# Substitutions in a nanobody designed against a BTB domain-containing protein

The target was a BTB domain-containing protein from Nemorhina.

Target sequence: MHQQFILSRSCELTQASFDALNEMRKQNVLCDVTLLVNNMEIPGHKAVLASYSPYFCAMFTESQQDRIILQGVDPHALKLLIEYLYTSTLEINKENVVDLLTAANLLQLTDVRDACCDYLRTQ

Starting nanobody, numbered sequentially along the chain: QVQLVESGGGLVQAGGSLRLSCAASGFTEPPLLMAWYRQAPGKEREWVAAILVGDGYTKYADSVKGRFTISRDNAKNTVYLQMNSLKPEDTAVYYCYVVSADEYWGQGTQVTVSA

A model of the two together, with the target as the first chain:
């Protein structure tokens, strides 16, 4: 039996890497896609969006679009979901639950849909 | 077992009105939220209006605010969408959406608004 030396990062260090990516996103650093909703532009990284959203995964693997027009979603809810994809943190409340459900259905984020439903059950 | 039966769609001229109904049955746990979504040809499905069953709180998409009214009949688990001052851009298939133990979607009813 021979010994292996393996370095593994903790979950906290992995989240710190995504927090750094989120700061780059907010500063439009290394972004390769822009989401257009109403008159708002939200920059992002395709790899991050596609890793969590089947909607974006299908879109970015099948086409070369860099500017994506999104209709039928609230801009604030979309910003919260994009940030959630980087931070794993999402606040759900009475004022945003319907907007979040609508955006989560579009982006195919089943964990957000489930969380919104759980919120509604507790109310 | 759960059934959502939509009705009330049709053809109407711009400026007209329609009232959509969705009769919800077969639930073992009571509905928590009822809503309407719509999908126009070549577009993504979008939320239109919602009502929270617990306190009756309602919310509307900006594009329909002031023209559409969502309401429900507590005794029958039926949700309505009163659509007034209809515009051609309101043309879409309208879907009933209900949250209880799970999420449920209706089959859709066509609304067509002619100029």
């Amino acid at each position: 039996m021979h010994q292996q030396f393996i370095l593994s990062r903790s979950c906290e260090l992995t989240q710190a890497s995504f927090d750094a990516l989120n700061e780059m996103r907010k500063q439009n650093v290394l972004c390769d896609v822009t989401l257009l909703v109403n008159n708002m532009e939200i920059p992002g990284h395709k790899a991050v969006l596609a890793s969590y959203s089947p909607y974006f995964c299908a879109m970015f693997t099948e086409s070369q679009q860099d500017r994506i027009i999104l209709q039928g979603v609230d801009p604030h809810a979309l910003k919260l979901l994009i940030e959630y994809l980087y931070t794993s943190t999402l606040e759900i409340n009475k004022e945003n639950v319907v907007d979040l459900l609508t955006a989560a259905n579009l982006l195919q984020l089943t964990d957000v849909r489930d969380a919104c439903c759980d919120y509604l059950r507790t109310q | 077992q759960v059934q959502l039966v939509e009705s009330g769609g049709g053809l109407v001229q711009a400026g007209g009105s329609l009232r959509l109904s969705c009769a919800a049955s077969g639930f073992t746990e009571p509905p928590l939220l009822m809503a309407w979504y719509r999908q126009a040809p070549g577009k993504e499905r979008e939320w239109v209006a919602a009502i929270l069953v617990g306190d009756g709180y309602t919310k509307y998409a900006d594009s329909v605010k002031g023209r559409f009214t969502i309401s429900r009949d507590n005794a029958k688990n039926t949700v309505y969408l009163q659509m007034n001052s209809l515009k051609p851009e309101d043309t879409a298939v309208y879907y009933c959406y209900v949250v209880s133990a799970d999420e449920y979607w209706g089959q859709g009813t066509q609304v067509t608004v002619s100029a």

All structures and outcomes described here were predicted by computation, and none was measured in an experiment.

## Mutant 1: Glu103Asp

Binder Glu103, in CDR3, lay against target Arg113 and formed a salt bridge with it. If Glu103Asp was made, the binder was predicted to bind about equally well. Aspartate kept both interactions, suggesting that a shorter acid could still reach the arginine. The starting sequence remained the working design.

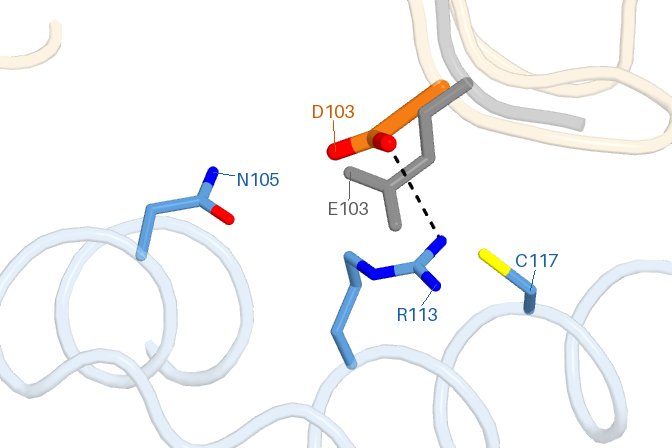
Glu103Asp is shown with the old side chain in gray, the new one in orange, and target Asn105, Arg113 and Cys117 in blue. In every panel, a dashed line is a polar contact in that particular model; only those that persist from model to model count as bonds in the text.

## Mutant 2: Leu52Ile + Gly54Ser + Val99Leu

In the binder's CDR2, Leu52 grazed target Lys94 and Leu120, while Gly54 had no lasting contact. Val99, in CDR3, rested on target Cys117. The sequence containing all three substitutions was predicted to bind more tightly, and it became the working design.

Ile52 packed against target Val98 and Leu120, Leu99 reached target Leu101, Arg113 and Cys117, and Ser54 found no steady partner. Binder Leu32 also gained contact with target Cys117, and binder Leu33 with target Leu101, although binder Ala101 lost its backbone hydrogen bond to target Arg121. Fuller hydrophobic packing probably outweighed that loss, but no single substitution could be credited.

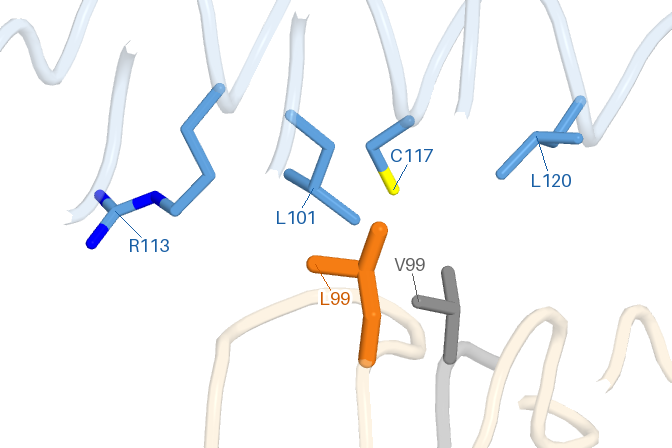
Val99Leu is shown with target Leu101, Arg113, Cys117 and Leu120.

## Mutant 3: Tyr57Trp

Binder Tyr57, in CDR2, had no persistent target contact at this stage. When Tyr57Trp was introduced into the working design, predicted binding was weakened. The mutant could not be placed reliably on the target and was dropped. The larger ring may have been hard to accommodate, though the contacts offered no explanation.

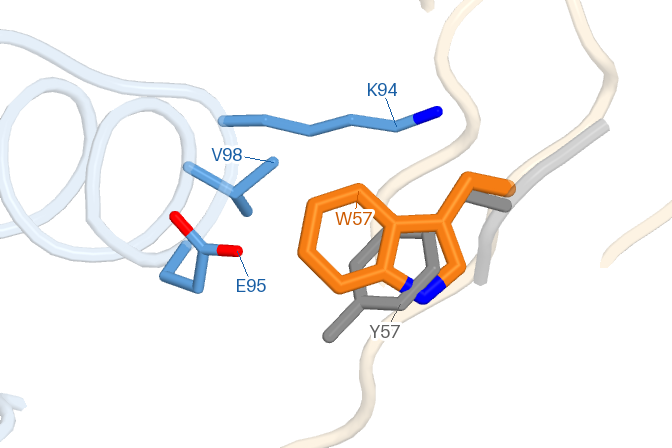
Tyr57Trp is shown with target Lys94, Glu95 and Val98.

## Mutant 4: Leu33Ile

The binder was changed by Leu33Ile, at a CDR1 residue that nestled against target Leu101 and Leu120. What followed for predicted binding was severe impairment. No dependable complex emerged, and leucine was kept. Isoleucine is just as large and similarly hydrophobic but branches nearer the backbone, so this site appeared sensitive to shape.

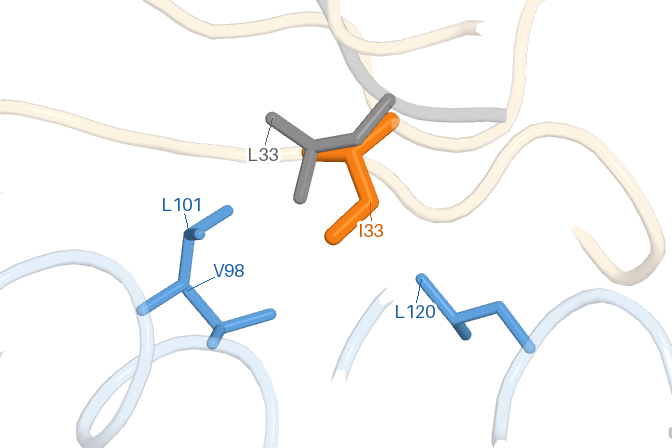
Leu33Ile is shown with target Val98, Leu101 and Leu120.

## Mutant 5: Tyr97Asn + Ser100Tyr

In CDR3, binder Tyr97 hydrogen-bonded to target Asn105, and binder Ser100 brushed target Cys117 and Arg121. Incorporating the pair reduced predicted affinity. The mutant's placement was uncertain, and it was set aside. Asparagine may have been too short to preserve the hydrogen bond, or the new tyrosine too bulky.

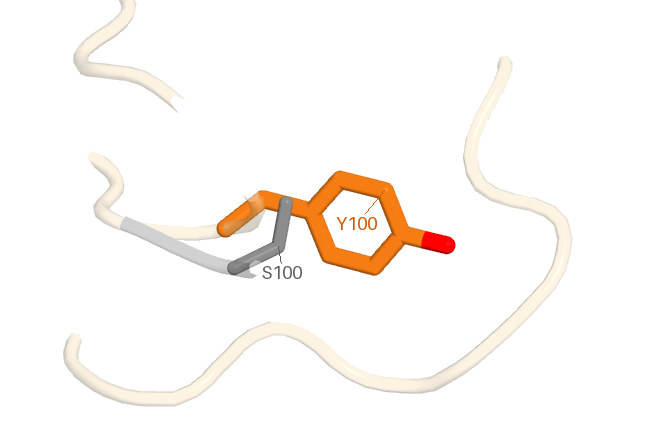
Ser100Tyr is shown, with no target residue near enough to be drawn.

## Mutant 6: Ile52Asn + Ser100Arg

Binder Ile52 sat against target Val98 and Leu120, while binder Ser100 lightly touched target Cys117 and Arg121. By prediction, the pair was likely a major setback. It gave no trustworthy binding geometry and was discarded. A polar amide would suit the hydrophobic patch poorly, and the new arginine might repel target Arg121, but these effects were not separated.

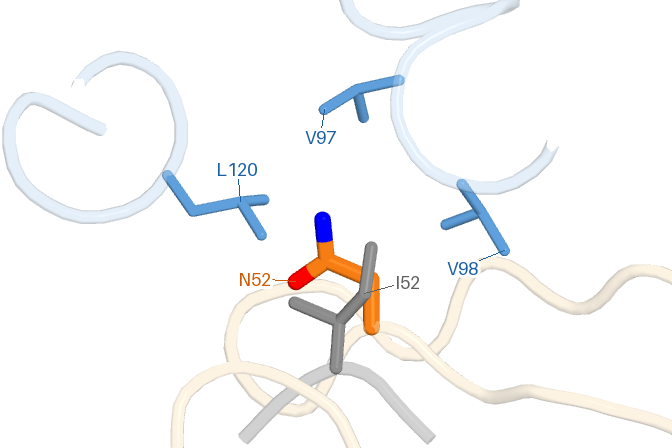
Ile52Asn is shown with target Val97, Val98 and Leu120.

## Mutant 7: Glu103Pro

Binder Glu103 still met target Arg113 through packing and a salt bridge. If Glu103Pro was made, the binder was expected to bind about as well as before. Proline kept the packing without the charge pair, suggesting that this salt bridge was dispensable or its loss offset by a stiffer loop. The working design was unchanged.

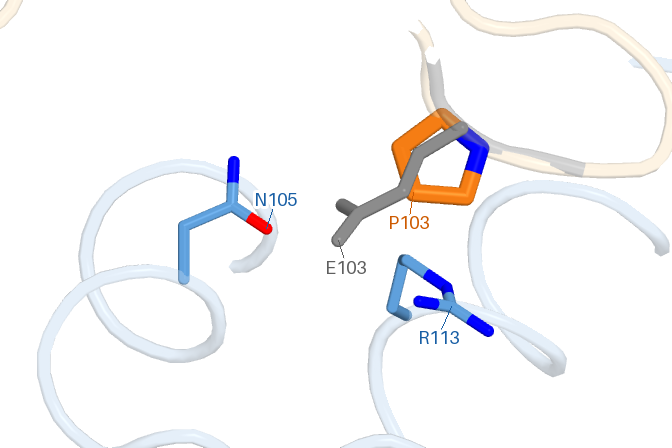
Glu103Pro is shown with target Asn105 and Arg113.

## Mutant 8: Leu99Tyr

Binder Leu99 fitted among target Leu101, Arg113 and Cys117. The sequence containing Leu99Tyr was predicted to bind far more loosely. Its contacts could not be assigned with confidence, but a large, rigid ring with a polar tip probably overfilled a space suited to leucine. Leu99 was retained.

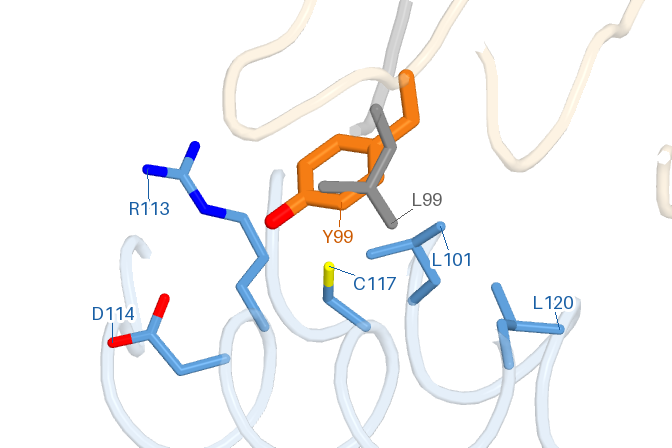
Leu99Tyr is shown with target Leu101, Arg113, Asp114, Cys117 and Leu120.

## Mutant 9: Leu32Val + Lys59Met

Binder Leu32, in CDR1, contacted target Cys117, Leu120 and Arg121. Binder Lys59, in CDR2, lay along target Val98 and Asp99, forming a salt bridge with the latter. When both substitutions entered the working design, computed binding was greatly weakened. The bound arrangement was unresolved, and neither was kept. Valine's shorter reach, methionine's lack of charge, or both could have been responsible.

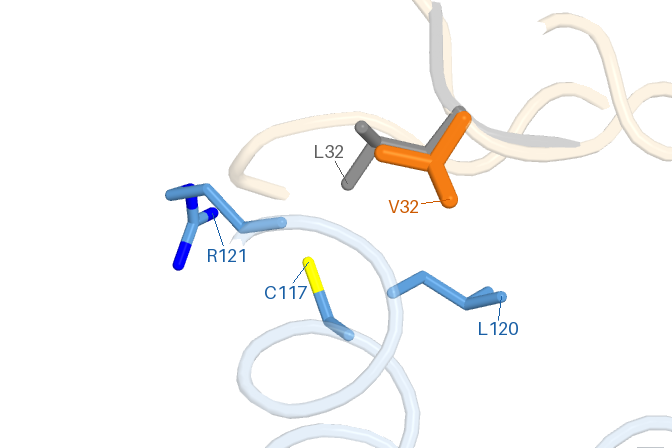
Leu32Val is shown with target Cys117, Leu120 and Arg121, the mutant overlaid on the earlier design's pose.

## Mutant 10: Leu32Asn + Leu33Ile + Ala101Glu

The binder was changed at Leu32, which touched target Cys117, Leu120 and Arg121; at Leu33, which touched target Leu101 and Leu120; and at Ala101, which skimmed target Arg121. What followed was a large predicted impairment of binding. No reliable complex was obtained, and the mutant was rejected. Leu33Ile had been very damaging alone, so the result revealed little about its companions.

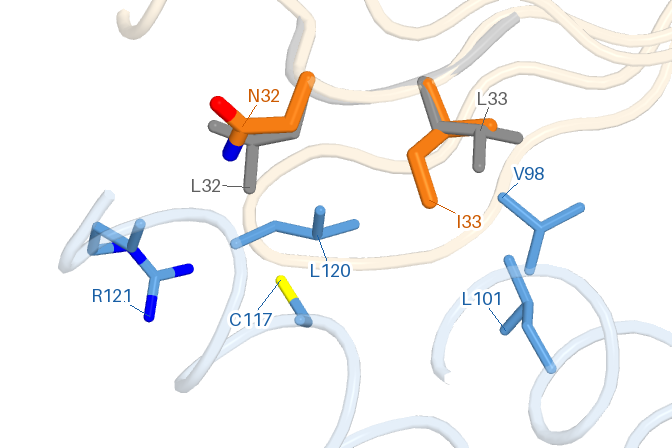
Leu32Asn + Leu33Ile is shown on the earlier design's pose, with target Val98, Leu101, Cys117, Leu120 and Arg121.

## Mutant 11: Leu32Phe

Binder Leu32 leaned on target Cys117, Leu120 and Arg121. Incorporating Leu32Phe left predicted affinity essentially unaltered. Phenylalanine touched the same residues, and binder Glu29 gained a salt bridge to target Arg121. The site apparently had room for a larger hydrophobic group without rewarding it, and leucine stayed.

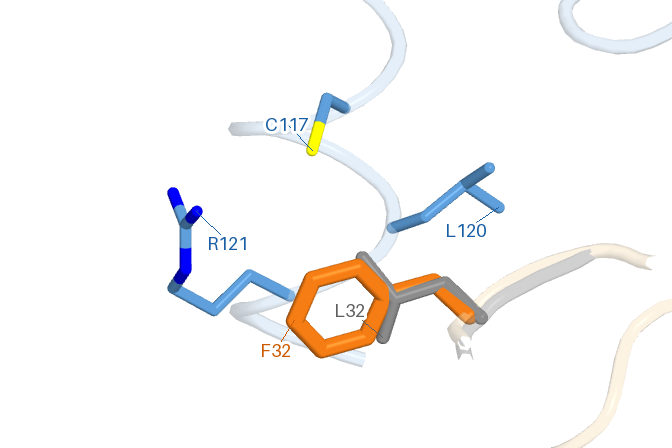
Leu32Phe is shown with target Cys117, Leu120 and Arg121.

## Mutant 12: Leu33Arg + Tyr57Val

Binder Leu33 pressed against target Leu101 and Leu120, whereas binder Tyr57 had no regular partner. The pair was likely a severe setback for modelled binding. The mutant's orientation remained doubtful, and it was not adopted. Placing a charge against the target's leucines was a plausible cause, though a contribution from Tyr57Val could not be excluded.

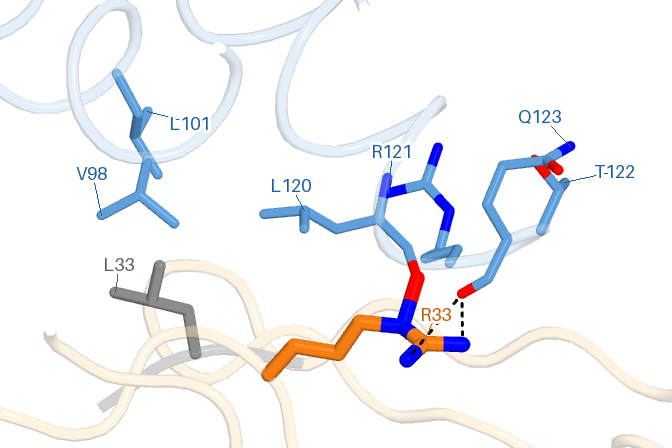
Leu33Arg is shown with target residues including Val98, Leu101, Leu120 and Arg121.

## Mutant 13: Leu99Ile + Glu103Tyr

Binder Leu99 contacted target Leu101, Arg113 and Cys117, and binder Glu103 paired with that same arginine. If both substitutions were made, the binder was predicted to bind worse. The new contacts were uncertain, and the working design stood. Because proline had been tolerated at position 103, loss of charge alone seemed an unlikely cause; isoleucine's branching or tyrosine's bulk may have mattered more.

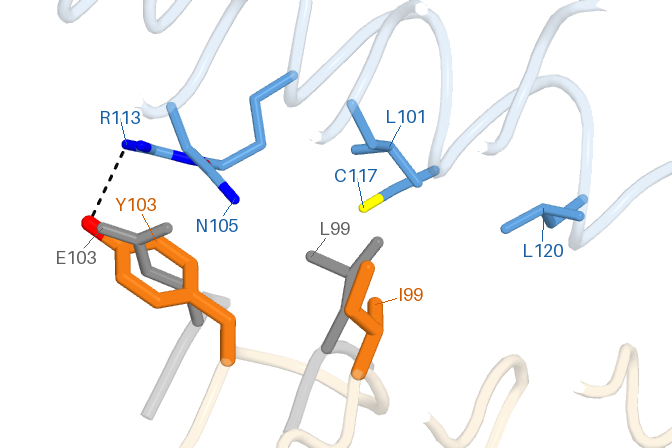
Leu99Ile + Glu103Tyr is shown with target Leu101, Asn105, Arg113, Cys117 and Leu120.

## Mutant 14: Glu29Asp + Tyr57Asn

Neither binder Glu29, in CDR1, nor binder Tyr57, in CDR2, touched the target consistently. The sequence containing both substitutions was predicted to bind more tightly and became the working design. Asp29 and Asn57 also lacked stable contacts, so the interface did not explain the gain, and neither could be singled out.

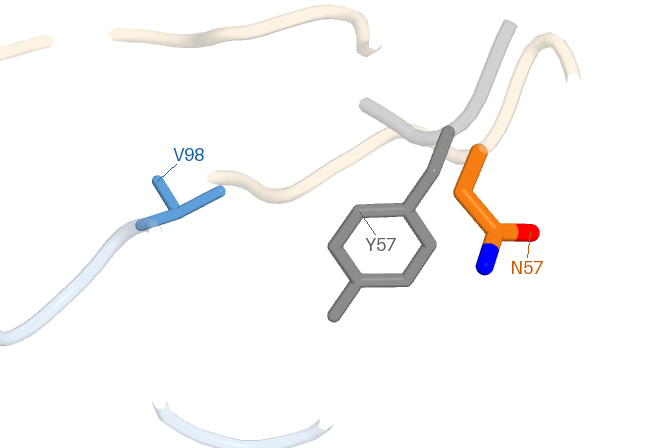
Tyr57Asn is shown with target Val98.

## Mutant 15: Ser54Leu

Binder Ser54 now made glancing contact with target Gln123. When Ser54Leu was introduced into the working design, modelled binding was weakened. Leucine only grazed target Leu120 and Gln123, perhaps leaving its hydrophobic surface exposed with little packing in return. Serine was kept.

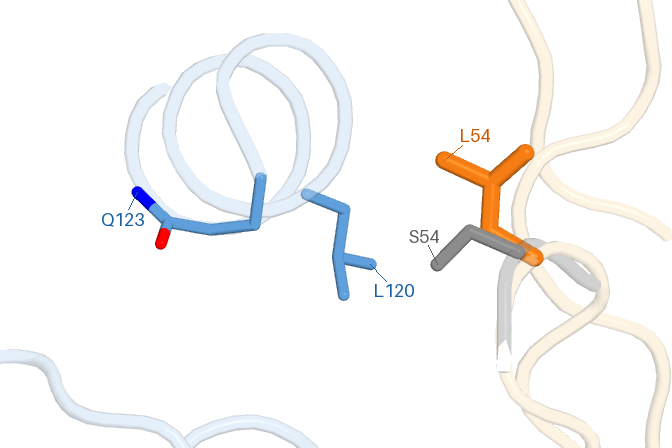
Ser54Leu is shown with target Leu120 and Gln123.

## Mutant 16: Leu33Glu

The binder was changed by Leu33Glu, replacing the side chain that met target Leu101 and Leu120. What followed for computed binding was a steep loss. No convincing placement was found, and Leu33 remained. Burying a carboxylate is costly, and together with the isoleucine and arginine mutants, this suggested that the site needed both leucine's nonpolar character and its shape.

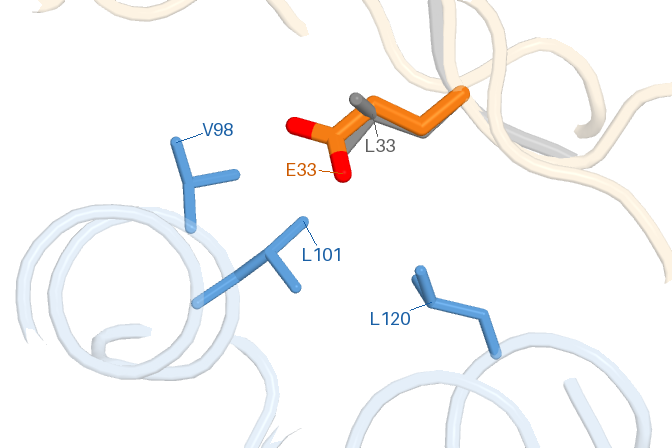
Leu33Glu is shown superimposed on the earlier design's pose, with target Val98, Leu101 and Leu120.

## Mutant 17: Glu103Asp

In the working design, which now carried Asp29 and Asn57, Glu103 still packed and formed a salt bridge with target Arg113. Incorporating Glu103Asp boosted predicted affinity, and the substitution was kept. Asp103 preserved both interactions, while neighbouring binder Asp102 gained its own salt bridge to target Arg113. The shorter side chain may have let both acids engage the arginine. The same substitution had been neutral in mutant 1, so its value appeared to depend on the surrounding sequence.

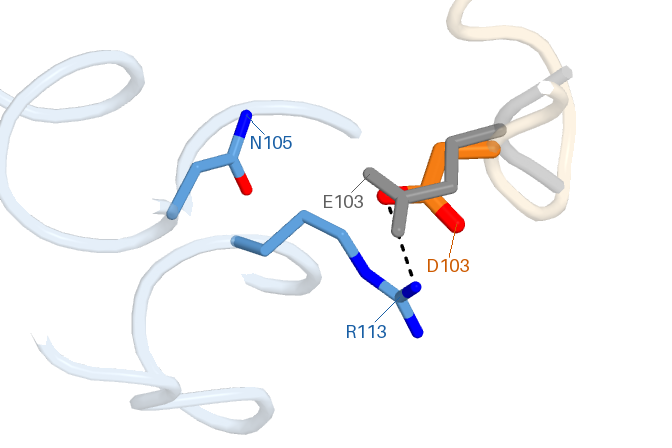
Glu103Asp is shown with target Asn105 and Arg113.

## The resulting design and what the target favored

The best design was mutant 17, which carried Glu29Asp + Leu52Ile + Gly54Ser + Tyr57Asn + Val99Leu + Glu103Asp. It was predicted to bind far better than the starting nanobody, with moderate confidence in the modelled interface.

Final sequence: QVQLVESGGGLVQAGGSLRLSCAASGFTDPPLLMAWYRQAPGKEREWVAAIIVSDGNTKYADSVKGRFTISRDNAKNTVYLQMNSLKPEDTAVYYCYVLSADDYWGQGTQVTVSA

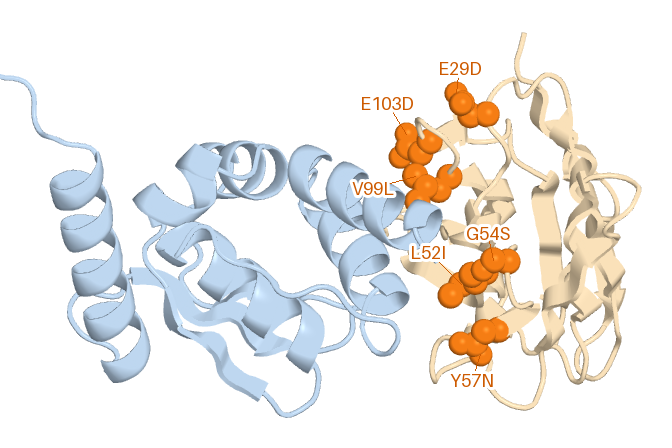
The whole final complex is shown with the target in pale blue, the binder in pale orange, and side chains that differ from the start as orange spheres.

The predictions favored a closely fitted hydrophobic surface over the target's helical residues Val98, Leu101, Cys117 and Leu120. On the binder, this meant leucine at 33 and 99, leucine or phenylalanine at 32, and a nonpolar residue such as isoleucine at 52. Framework Trp47, never varied, covered target Val98 and Thr102.

Polar partners completed the modelled interface. Binder Asp102 and Asp103 paired with target Arg113, binder Asp55 with target Lys94, and binder Lys59 with target Asp99. Binder Tyr37 and Tyr97 hydrogen-bonded to target Asn105, and binder Glu44 to target Tyr55. Of these binder positions, only 103 was varied alone, so the importance of the others remained an inference.

At the binder's periphery, the predictions leaned toward small polar residues, Ser54 and Asn57, and against leucine at 54 or tryptophan at 57. In the core, they argued most clearly for avoiding charge or branching near the backbone at position 33, and a bulky tyrosine at position 99.